The target was a bacterial dihydrofolate reductase, the enzyme that reduces dihydrofolate to tetrahydrofolate.

Target sequence: MKKITLVVAMSDNGMIGQDNRLLWHLPNDLKHFKALTINKPVIMGRKTYESIGKPLPNRQNIILTKARYLQVPGCEVVHSVNEALDVSQEAPEVMVIGGGEIYRLFMPLITTMHITYVHTQISGDVSFPEFDKSKWQEVVRENYQKDEKHLYNYSFVTYTRR

The binder was a nanobody (VHH), with starting sequence: QVQLVESGGGLVQPGGSLRLSCAASGFTFRNFIMNWYRQVPGQGLEWVTSINTVGSTYYADSVKGRFTVSRDNPKSTVSLQMNSLKPEDTGVYYCMASSSYRGVNLHWGQGTQVTVSS

This is the structural model for those sequences.
Amino acid sequence: MKKITLVVAMSDNGMIGQDNRLLWHLPNDLKHFKALTINKPVIMGRKTYESIGKPLPNRQNIILTKARYLQVPGCEVVHSVNEALDVSQEAPEVMVIGGGEIYRLFMPLITTMHITYVHTQISGDVSFPEFDKSKWQEVVRENYQKDEKHLYNYSFVTYTRR
Amino acid sequence: QVQLVESGGGLVQPGGSLRLSCAASGFTFRNFIMNWYRQVPGQGLEWVTSINTVGSTYYADSVKGRFTVSRDNPKSTVSLQMNSLKPEDTGVYYCMASSSYRGVNLHWGQGTQVTVSS
């Protein structure tokens, strides 16, 4: 009944942007991310929250963490997948926004993935979890060329579970 | 109130050096990737260099070996040492702070002019 959707940006070699290695600025990816997530619950790990730096406006911010004592103003702190889904039970769709451990935990439940591919090769510490492409169908691909504001070519791609 | 204030721009001859500085306030500086961009006349914004939250540095190919970025977290400053300057380096240089998650939280400075000319 509830739709659980994954949102990620990654390089062509599968690196998901972490605070120690991200080099791209893509204004249209920022707009795309907002359009996908606005007015919906977003589920993230503690490191992803720290990488964002504040609660995302106009979205229920859910932090899934082992840290029992953590309180974050403007966010709901939860300690399991089921708890994250319970606190967001009124929403017909929830958005899983990272990082790698959170993606792995939710992958069995994900039916839609929105991936931004940034067409470059980068060295990184965190990669997107491997997934069996044979179980996923590419249903949308929008390719964009670099321009004055975008230093890389990029694509917005949507997969649905077969 | 968030502020990023660049300084150190100016006029320099080809082959010369400049050091830019960016003073930050109003946010937790150590949690942000610090970036330098430049606006070259007749072109869009060009990424120049970045330094991440643990001090790793990244450079555009056009400036590798000539430019060095550094940060001082206790002083909330990022610096750009520019050596062997070329006329092609002329432009307005912007300091930009970005959250490491897709840049969803970012702040821009007002820019400082660098002119490389005889």
């Amino acid at each position: 009944m509830k739709k659980i959707t994954l949102v990620v940006a990654m390089s062509d070699n599968g690196m998901i942007g972490q605070d120690n290695r991200l080099l791209w600025h893509l204004p249209n990816d920022l707009k795309h991310f907002k359009a996908l997530t606005i007015n919906k619950p977003v589920i993230m790990g503690r490191k992803t929250y720290e990488s964002i730096g504040k609660p995302l406006p106009n979205r229920q911010n859910i932090i899934l963490t082992k840290a029992r004592y953590l309180q974050v103003p403007g966010c709901e702190v939860v300690h399991s997948v089921n708890e994250a889904l319970d606190v967001s039970q009124e929403a017909p769709e929830v958005m899983v926004i990272g990082g790698g451990e959170i993606y792995r935990l939710f992958m069995p439940l994900i039916t839609t993935m929105h991936i931004t591919y940034v067409h470059t090769q980068i060295s990184g510490d965190v990669s997107f979890p491997e997934f069996d492409k044979s179980k996923w169908q590419e249903v949308v691909r929008e390719n964009y060329q670099k321009d004055e504001k975008h230093l890389y070519n990029y694509s917005f791609v949507t997969y649905t579970r077969r | 109130q968030v502020q990023l204030v660049e300084s150190g721009g100016g006029l320099v001859q080809p082959g010369g050096s400049l050091r830019l500085s960016c003073a930050a306030s109003g946010f937790t500086f150590r949690n942000f990737i610090m970036n330098w961009y430049r606006q070259v006349p007749g072109q869009g914004l060009e990424w120049v260099t970045s330094i991440n939250t643990v001090g790793s540095t990244y450079y555009a190919d056009s400036v590798k070996g000539r430019f060095t970025v550094s940060r001082d977290n206790p002083k909330s400053t990022v610096s750009l040492q520019m050596n062997s300057l070329k006329p092609e380096d002329t432009g307005v240089y912007y300091c930009m702070a970005s959250s490491s998650y897709r840049g969803v939280n970012l702040h821009w400075g007002q820019g400082t002019q660098v002119t490389v000319s005889s």

The site was a pocket lined by target strand residues V7, V8, A9 and T116, helix residues D29, L30, F33 and Y103, and loop residue I97. Target residues 19 to 25 formed one rim, and residues 48 to 57 another. Numbering runs sequentially along each chain, without an antibody numbering scheme. Every structure and binding effect described here was predicted by computation, and none was measured.

The nanobody began with CDR3 reaching into the pocket, while CDR1, CDR2 and framework W47 lay along the rim around target L22. Each round was built on and compared with the reference, the best design up to that point.

Round 1 made the CDR3 substitution R102W, and the variant was predicted to bind far more weakly. Binder R102 had packed against target A9 and F33, formed a salt bridge with D29 and hydrogen-bonded to T116. With tryptophan, no reliable complex emerged. A rigid, neutral indole cannot replace that charge pair and may also have fitted the pocket poorly.

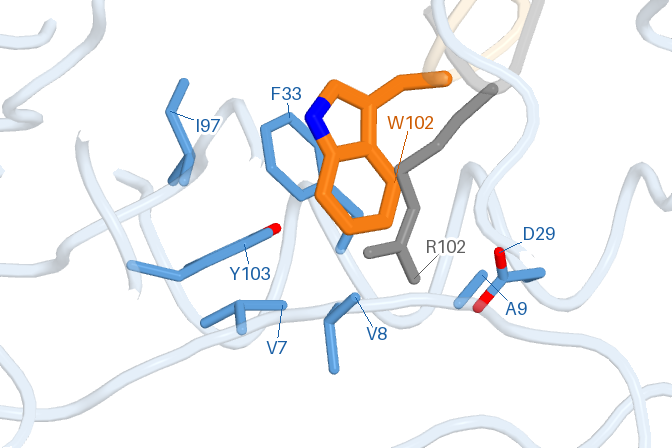
R102W near target A9, D29 and F33, with the old side chain in gray, the new one in orange and target residues in blue. Each close-up shows one of several predicted models, with close polar atoms joined by dashes; the discussion ignores those that don't recur across predictions.

Round 2 tried S99D in CDR3, which was computed to be probably unfavorable. The serine had rested against target I52, whereas aspartate only grazed S51 and I52. Binder S100 lost its backbone hydrogen bond to target S51, and CDR2 lost packing on N20 and R21, although new contacts appeared with target L23 and H25. A carboxylate beside a hydrophobic residue may have nudged the loop out of place.

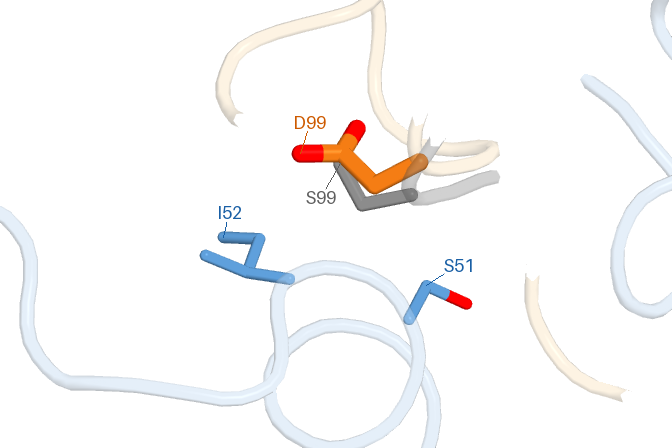
S99D beside target S51 and I52.

In round 3, the CDR3 substitution Y101L gave much weaker predicted binding. The tyrosine had nestled among target F33, T48, S51, I52 and I97, with hydrogen bonds to the backbones of S51 and I97. The variant could not be placed with confidence. Leucine is hydrophobic too, but it lacks the ring and hydroxyl that presumably let tyrosine both fill this space and reach a polar partner.

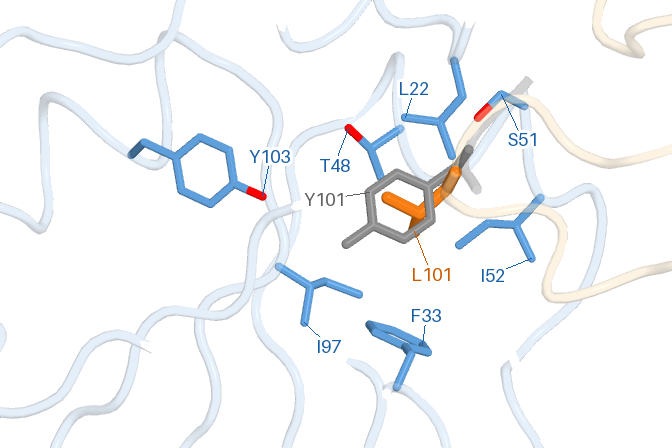
Y101L among target F33, T48, S51, I52 and I97.

Round 4 combined S100Y and Y101A in CDR3, and the pair was computed to be strongly unfavorable. Binder S100 had held target S51 through both backbone and side-chain hydrogen bonds, next to the extensive packing of Y101. No dependable binding mode remained. Removing the ring at 101 would be consistent with round 3, but added bulk at 100 could also have contributed.

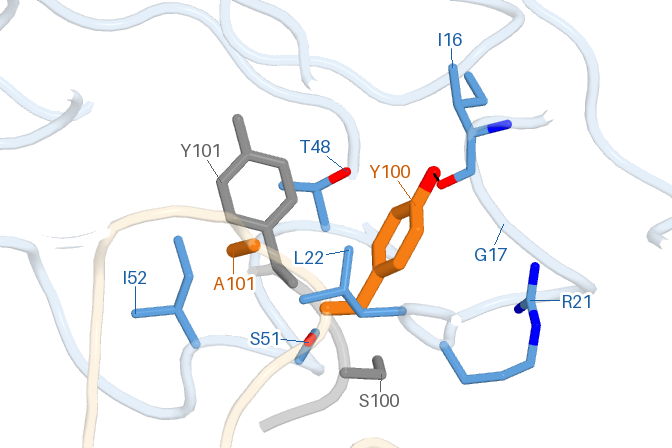
S100Y and Y101A with target R21, L22, T48, S51 and I52.

Round 5 introduced R102I in CDR3, and predicted binding became far weaker. Arginine's contacts with target A9, F33, D29 and T116 gave way to an unresolved interface. Isoleucine is much smaller than tryptophan yet fared similarly, which suggested that the missing positive charge and hydrogen-bond donors mattered more than excess bulk.

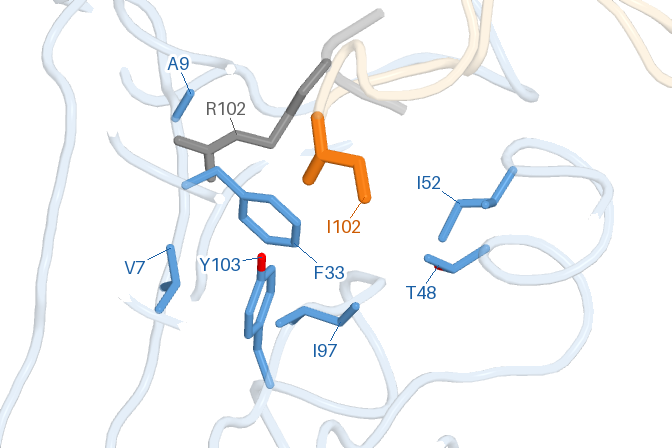
R102I near target V7, A9, F33 and I97.

Round 6 tested Y101I in CDR3, a substitution computed to be highly unfavorable. Tyrosine had stretched between target F33, S51 and I97, while the isoleucine variant had no trustworthy placement. As with leucine, a short, branched hydrocarbon apparently could not stand in for the phenol ring.

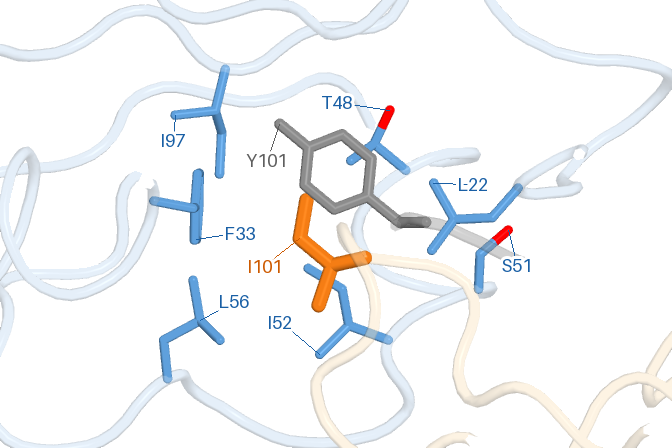
Y101I among target F33, T48, I52 and I97.

In round 7, the CDR2 variant Y58D was predicted to bind more weakly. Binder Y58 had lain against target R21 and L23, and with aspartate the position of the nanobody became uncertain. An acid near an arginine might seem complementary, but no salt bridge could be established. A short, charged side chain may have been ill suited to the surface by L23.

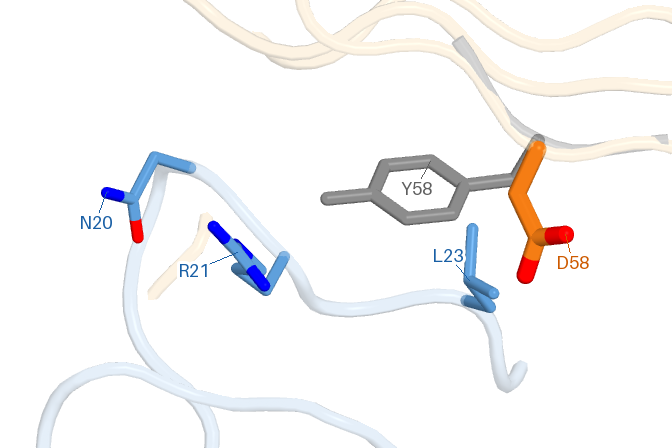
Y58D, laid onto the earlier design's pose, with target N20, R21 and L23.

Round 8 made S99E in CDR3, with a large unfavorable computed effect. Serine had sat snugly against target I52, but the glutamate variant produced no convincing complex. Together with round 2, this suggested that the position had little tolerance for a larger, negatively charged side chain.

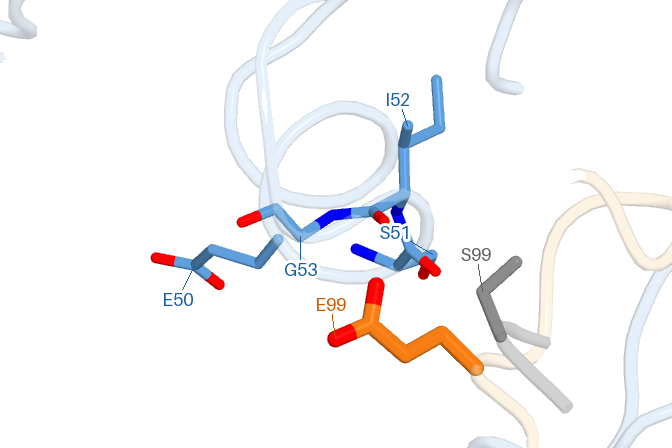
S99E beside target E50, S51, I52 and G53.

Round 9 placed I33T in CDR1, and the design was predicted to bind more weakly. Binder I33 had touched target L22, and with threonine the docking was no longer well defined. Threonine keeps the branched shape but is smaller and polar, so it probably made a poorer partner for the leucine.

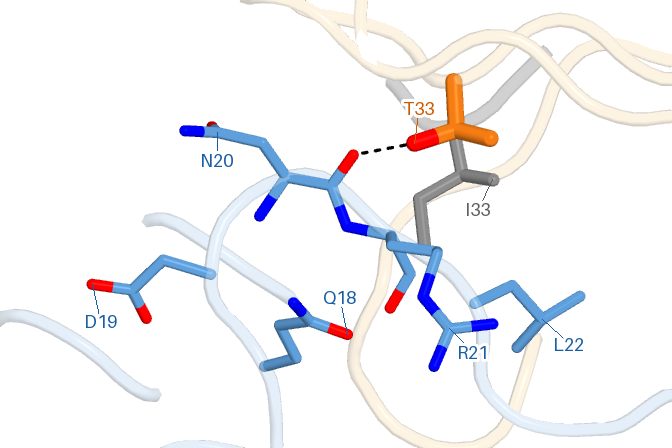
I33T near target N20, R21 and L22.

For round 10, the CDR3 substitution was G103V, and it was computed to be very unfavorable. The binder's glycine had only brushed target L30, yet the valine variant had no reliable pose. Lost contacts hardly explained this. Glycine may have allowed a backbone turn, or a close approach to the target, that a branched side chain prevented.

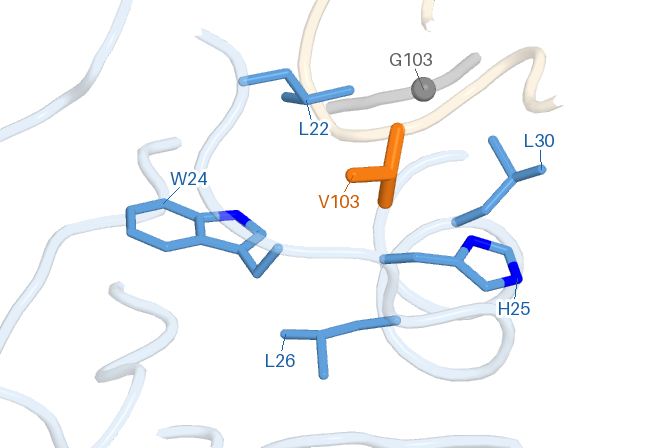
G103V with target L22, W24, H25 and L30.

Round 11 examined R102N in CDR3, which was predicted to bind much more weakly. Where arginine had paired with target D29, asparagine left no credible interface. An amide can donate hydrogen bonds, but this one is short and neutral. Aromatic, aliphatic and polar replacements had now all lost ground, pointing to arginine's combination of reach and charge.

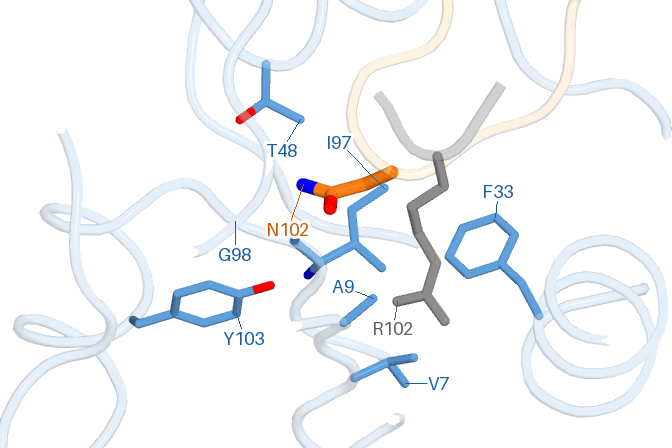
R102N, laid onto the earlier design's pose, near target V7, A9 and F33.

Round 12 paired T53I in CDR2 with Y101D in CDR3, and the computed result was strongly unfavorable. Binder T53 had made only glancing contact with target D19 and N20, whereas Y101 had been deeply engaged. The variant could not be positioned reliably. Putting a charge in tyrosine's largely hydrophobic niche was the likelier cause, though the substitutions were not tested separately.

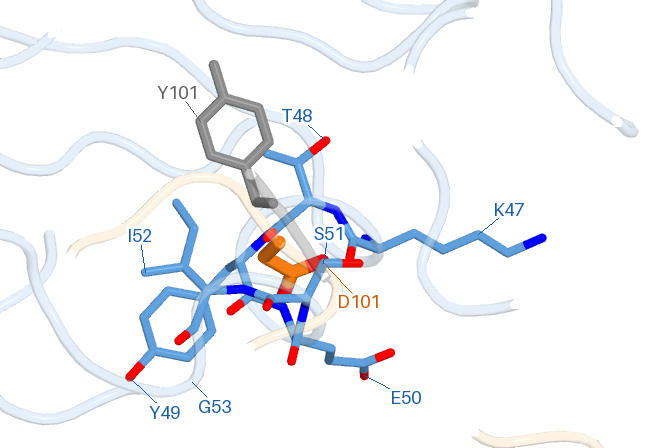
Y101D, laid onto the earlier design's pose, near target T48, S51 and I52.

In round 13, the CDR3 variant N105F was predicted to bind more tightly, and it became the reference. Asparagine had touched only target K54, while phenylalanine spread across I52, K54, L56 and P57. Those hydrophobic side chains and the hydrocarbon stem of the lysine plausibly offered a good bed for a ring. CDR1 also engaged this rim: binder N31 and F32 packed against target G53, and N31 hydrogen-bonded to its backbone.

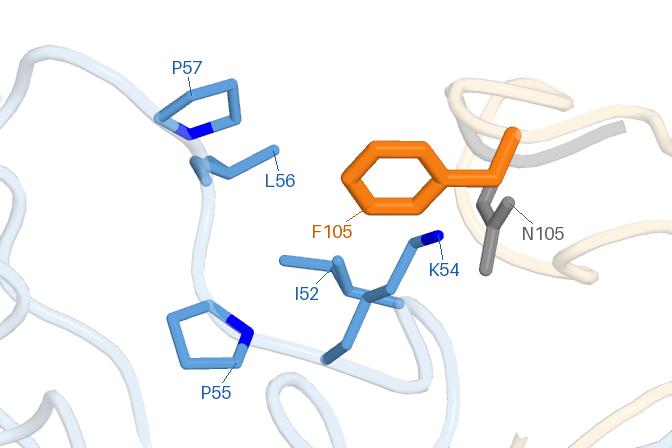
N105F with target I52, K54, L56 and P57.

Round 14 added I33F in CDR1, which was computed to be unfavorable. Binder I33 had leaned on target R21 in the new reference, and phenylalanine met L22 instead. Binder N31 left target G53 for a hydrogen bond to the backbone of E50, and binder S100 exchanged its bond to the S51 side chain for one to the backbone. The larger ring seemed to shift the neighboring loops.

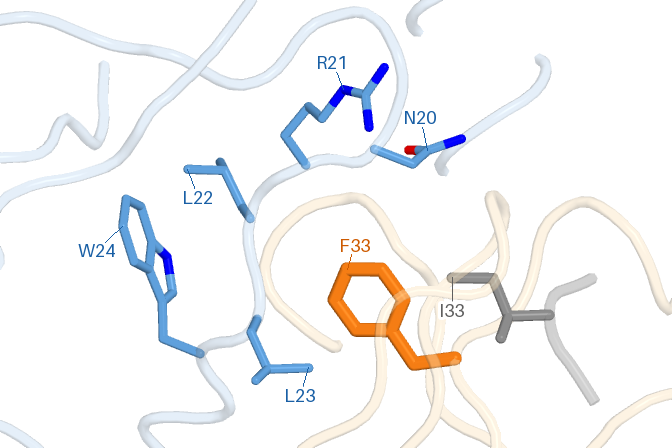
I33F near target R21, L22 and L23.

Round 15 brought N31Y into CDR1, giving tighter predicted binding and a new reference that also kept F105. Asparagine's hydrogen bond to the target G53 backbone disappeared, but tyrosine packed against both E50 and G53. Elsewhere, binder R102 gained a hydrogen bond to the backbone of target V8, and binder H107 gained one to target K54. Glycine leaves the backbone exposed, which may have given the flat ring a surface to lie on.

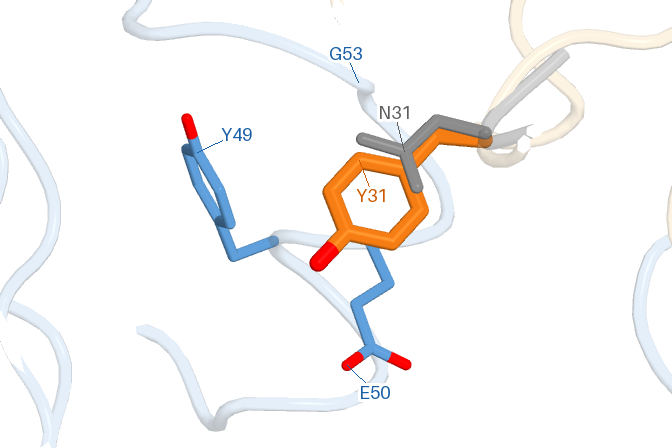
N31Y with target Y49, E50 and G53.

Round 16 applied I33F in CDR1 to this updated reference, and the variant was predicted to bind more weakly. Isoleucine had contacted target R21 and L22, and phenylalanine moved along to L22 and L23. Binder Y31 lost its packing on target G53, binder T53 its hydrogen bond to N20, and binder Y58 its contact with R21. The extra bulk had now apparently disturbed the neighbors in both backgrounds.

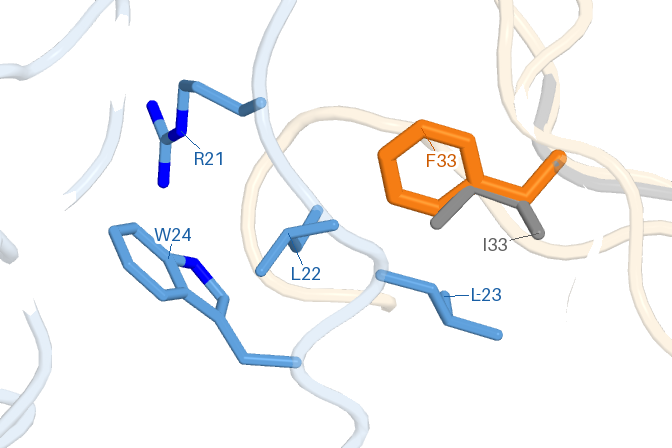
I33F, with the old binder laid onto the new pose, near target R21, L22 and L23.

Round 17 joined F32R in CDR1 with H107Y in CDR3, a combination computed to be markedly unfavorable. Binder R32 kept phenylalanine's contact with target G53 and added a hydrogen bond to its backbone. Y107, however, scarcely reached target K54, to which histidine had hydrogen-bonded, and binder R102 lost its bond to the V8 backbone. The lost bonds, or a new positive charge near K54, may have outweighed the gain, but neither substitution could be singled out.

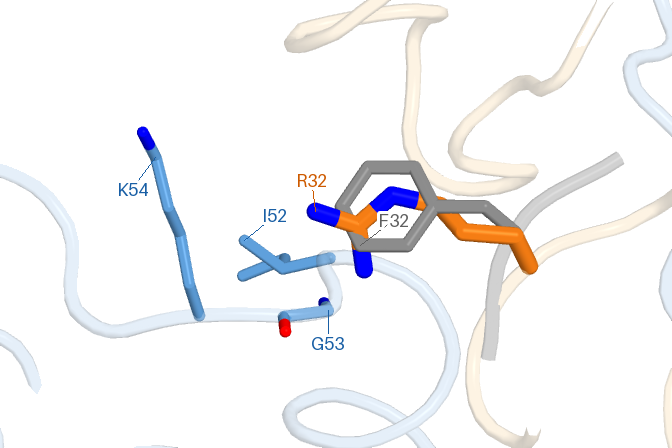
F32R near target I52, G53 and K54.

Round 18 combined Y31F in CDR1 with Y58L in CDR2. The design was predicted to bind more tightly and became the reference. Binder F31 packed against target E50 and G53 as tyrosine had, suggesting that the hydroxyl was dispensable. Binder L58 gave up tyrosine's contact with target R21 and found no lasting partner. These contacts did not explain the gain, and neither substitution could be credited alone. The result did hint that the penalty in round 7 involved more than losing a ring.

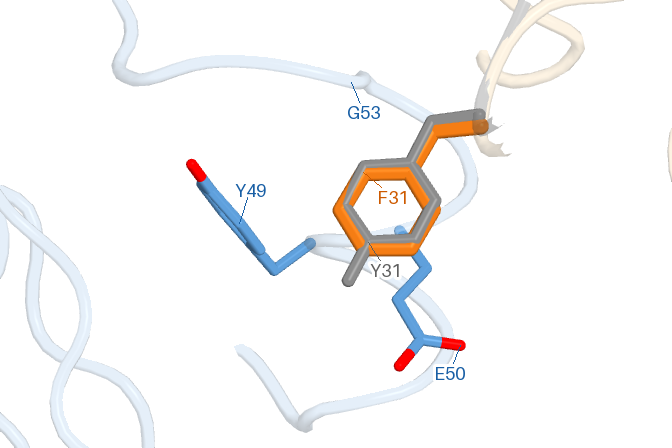
Y31F with target Y49, E50 and G53.

The round 18 design was the best overall. It differed from the start by N31F, Y58L and N105F, had a confidently modelled interface, and was predicted to bind far more tightly than the starting nanobody.

Final sequence: QVQLVESGGGLVQPGGSLRLSCAASGFTFRFFIMNWYRQVPGQGLEWVTSINTVGSTLYADSVKGRFTVSRDNPKSTVSLQMNSLKPEDTGVYYCMASSSYRGVFLHWGQGTQVTVSS

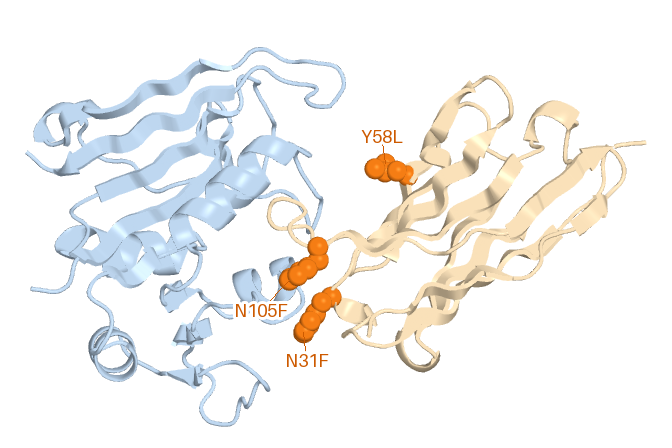
The whole final complex, with the target in pale blue, the binder in pale orange and the side chains that differ from the start as orange spheres.

For this target, the predictions favored a CDR3 anchored in the pocket by two residues. Binder position 102 called for arginine, long enough to pack against target A9 and F33 and charged to pair with D29. Position 101 called for tyrosine, filling the space among target F33, T48, S51 and I52 while hydrogen-bonding to the backbone of I97. Around them, the favored loop kept a small, neutral serine at 99, S100 bonded to target S51, glycine at 103, and V104 against target L30, F33 and I52.

The clearest predicted gains came from aromatic rings on the rim: phenylalanine at binder 105 over target I52, K54, L56 and P57, and tyrosine or phenylalanine at binder 31 over target E50 and G53. On the other rim, a medium-sized hydrophobic isoleucine at binder 33 suited target R21 and L22, while binder 58 could do without a ring, at least alongside F31. The predictions argued against replacing either anchor, placing acids at binder 58 or 99, putting valine at 103, making 33 either polar or aromatic, and combining F32R with H107Y.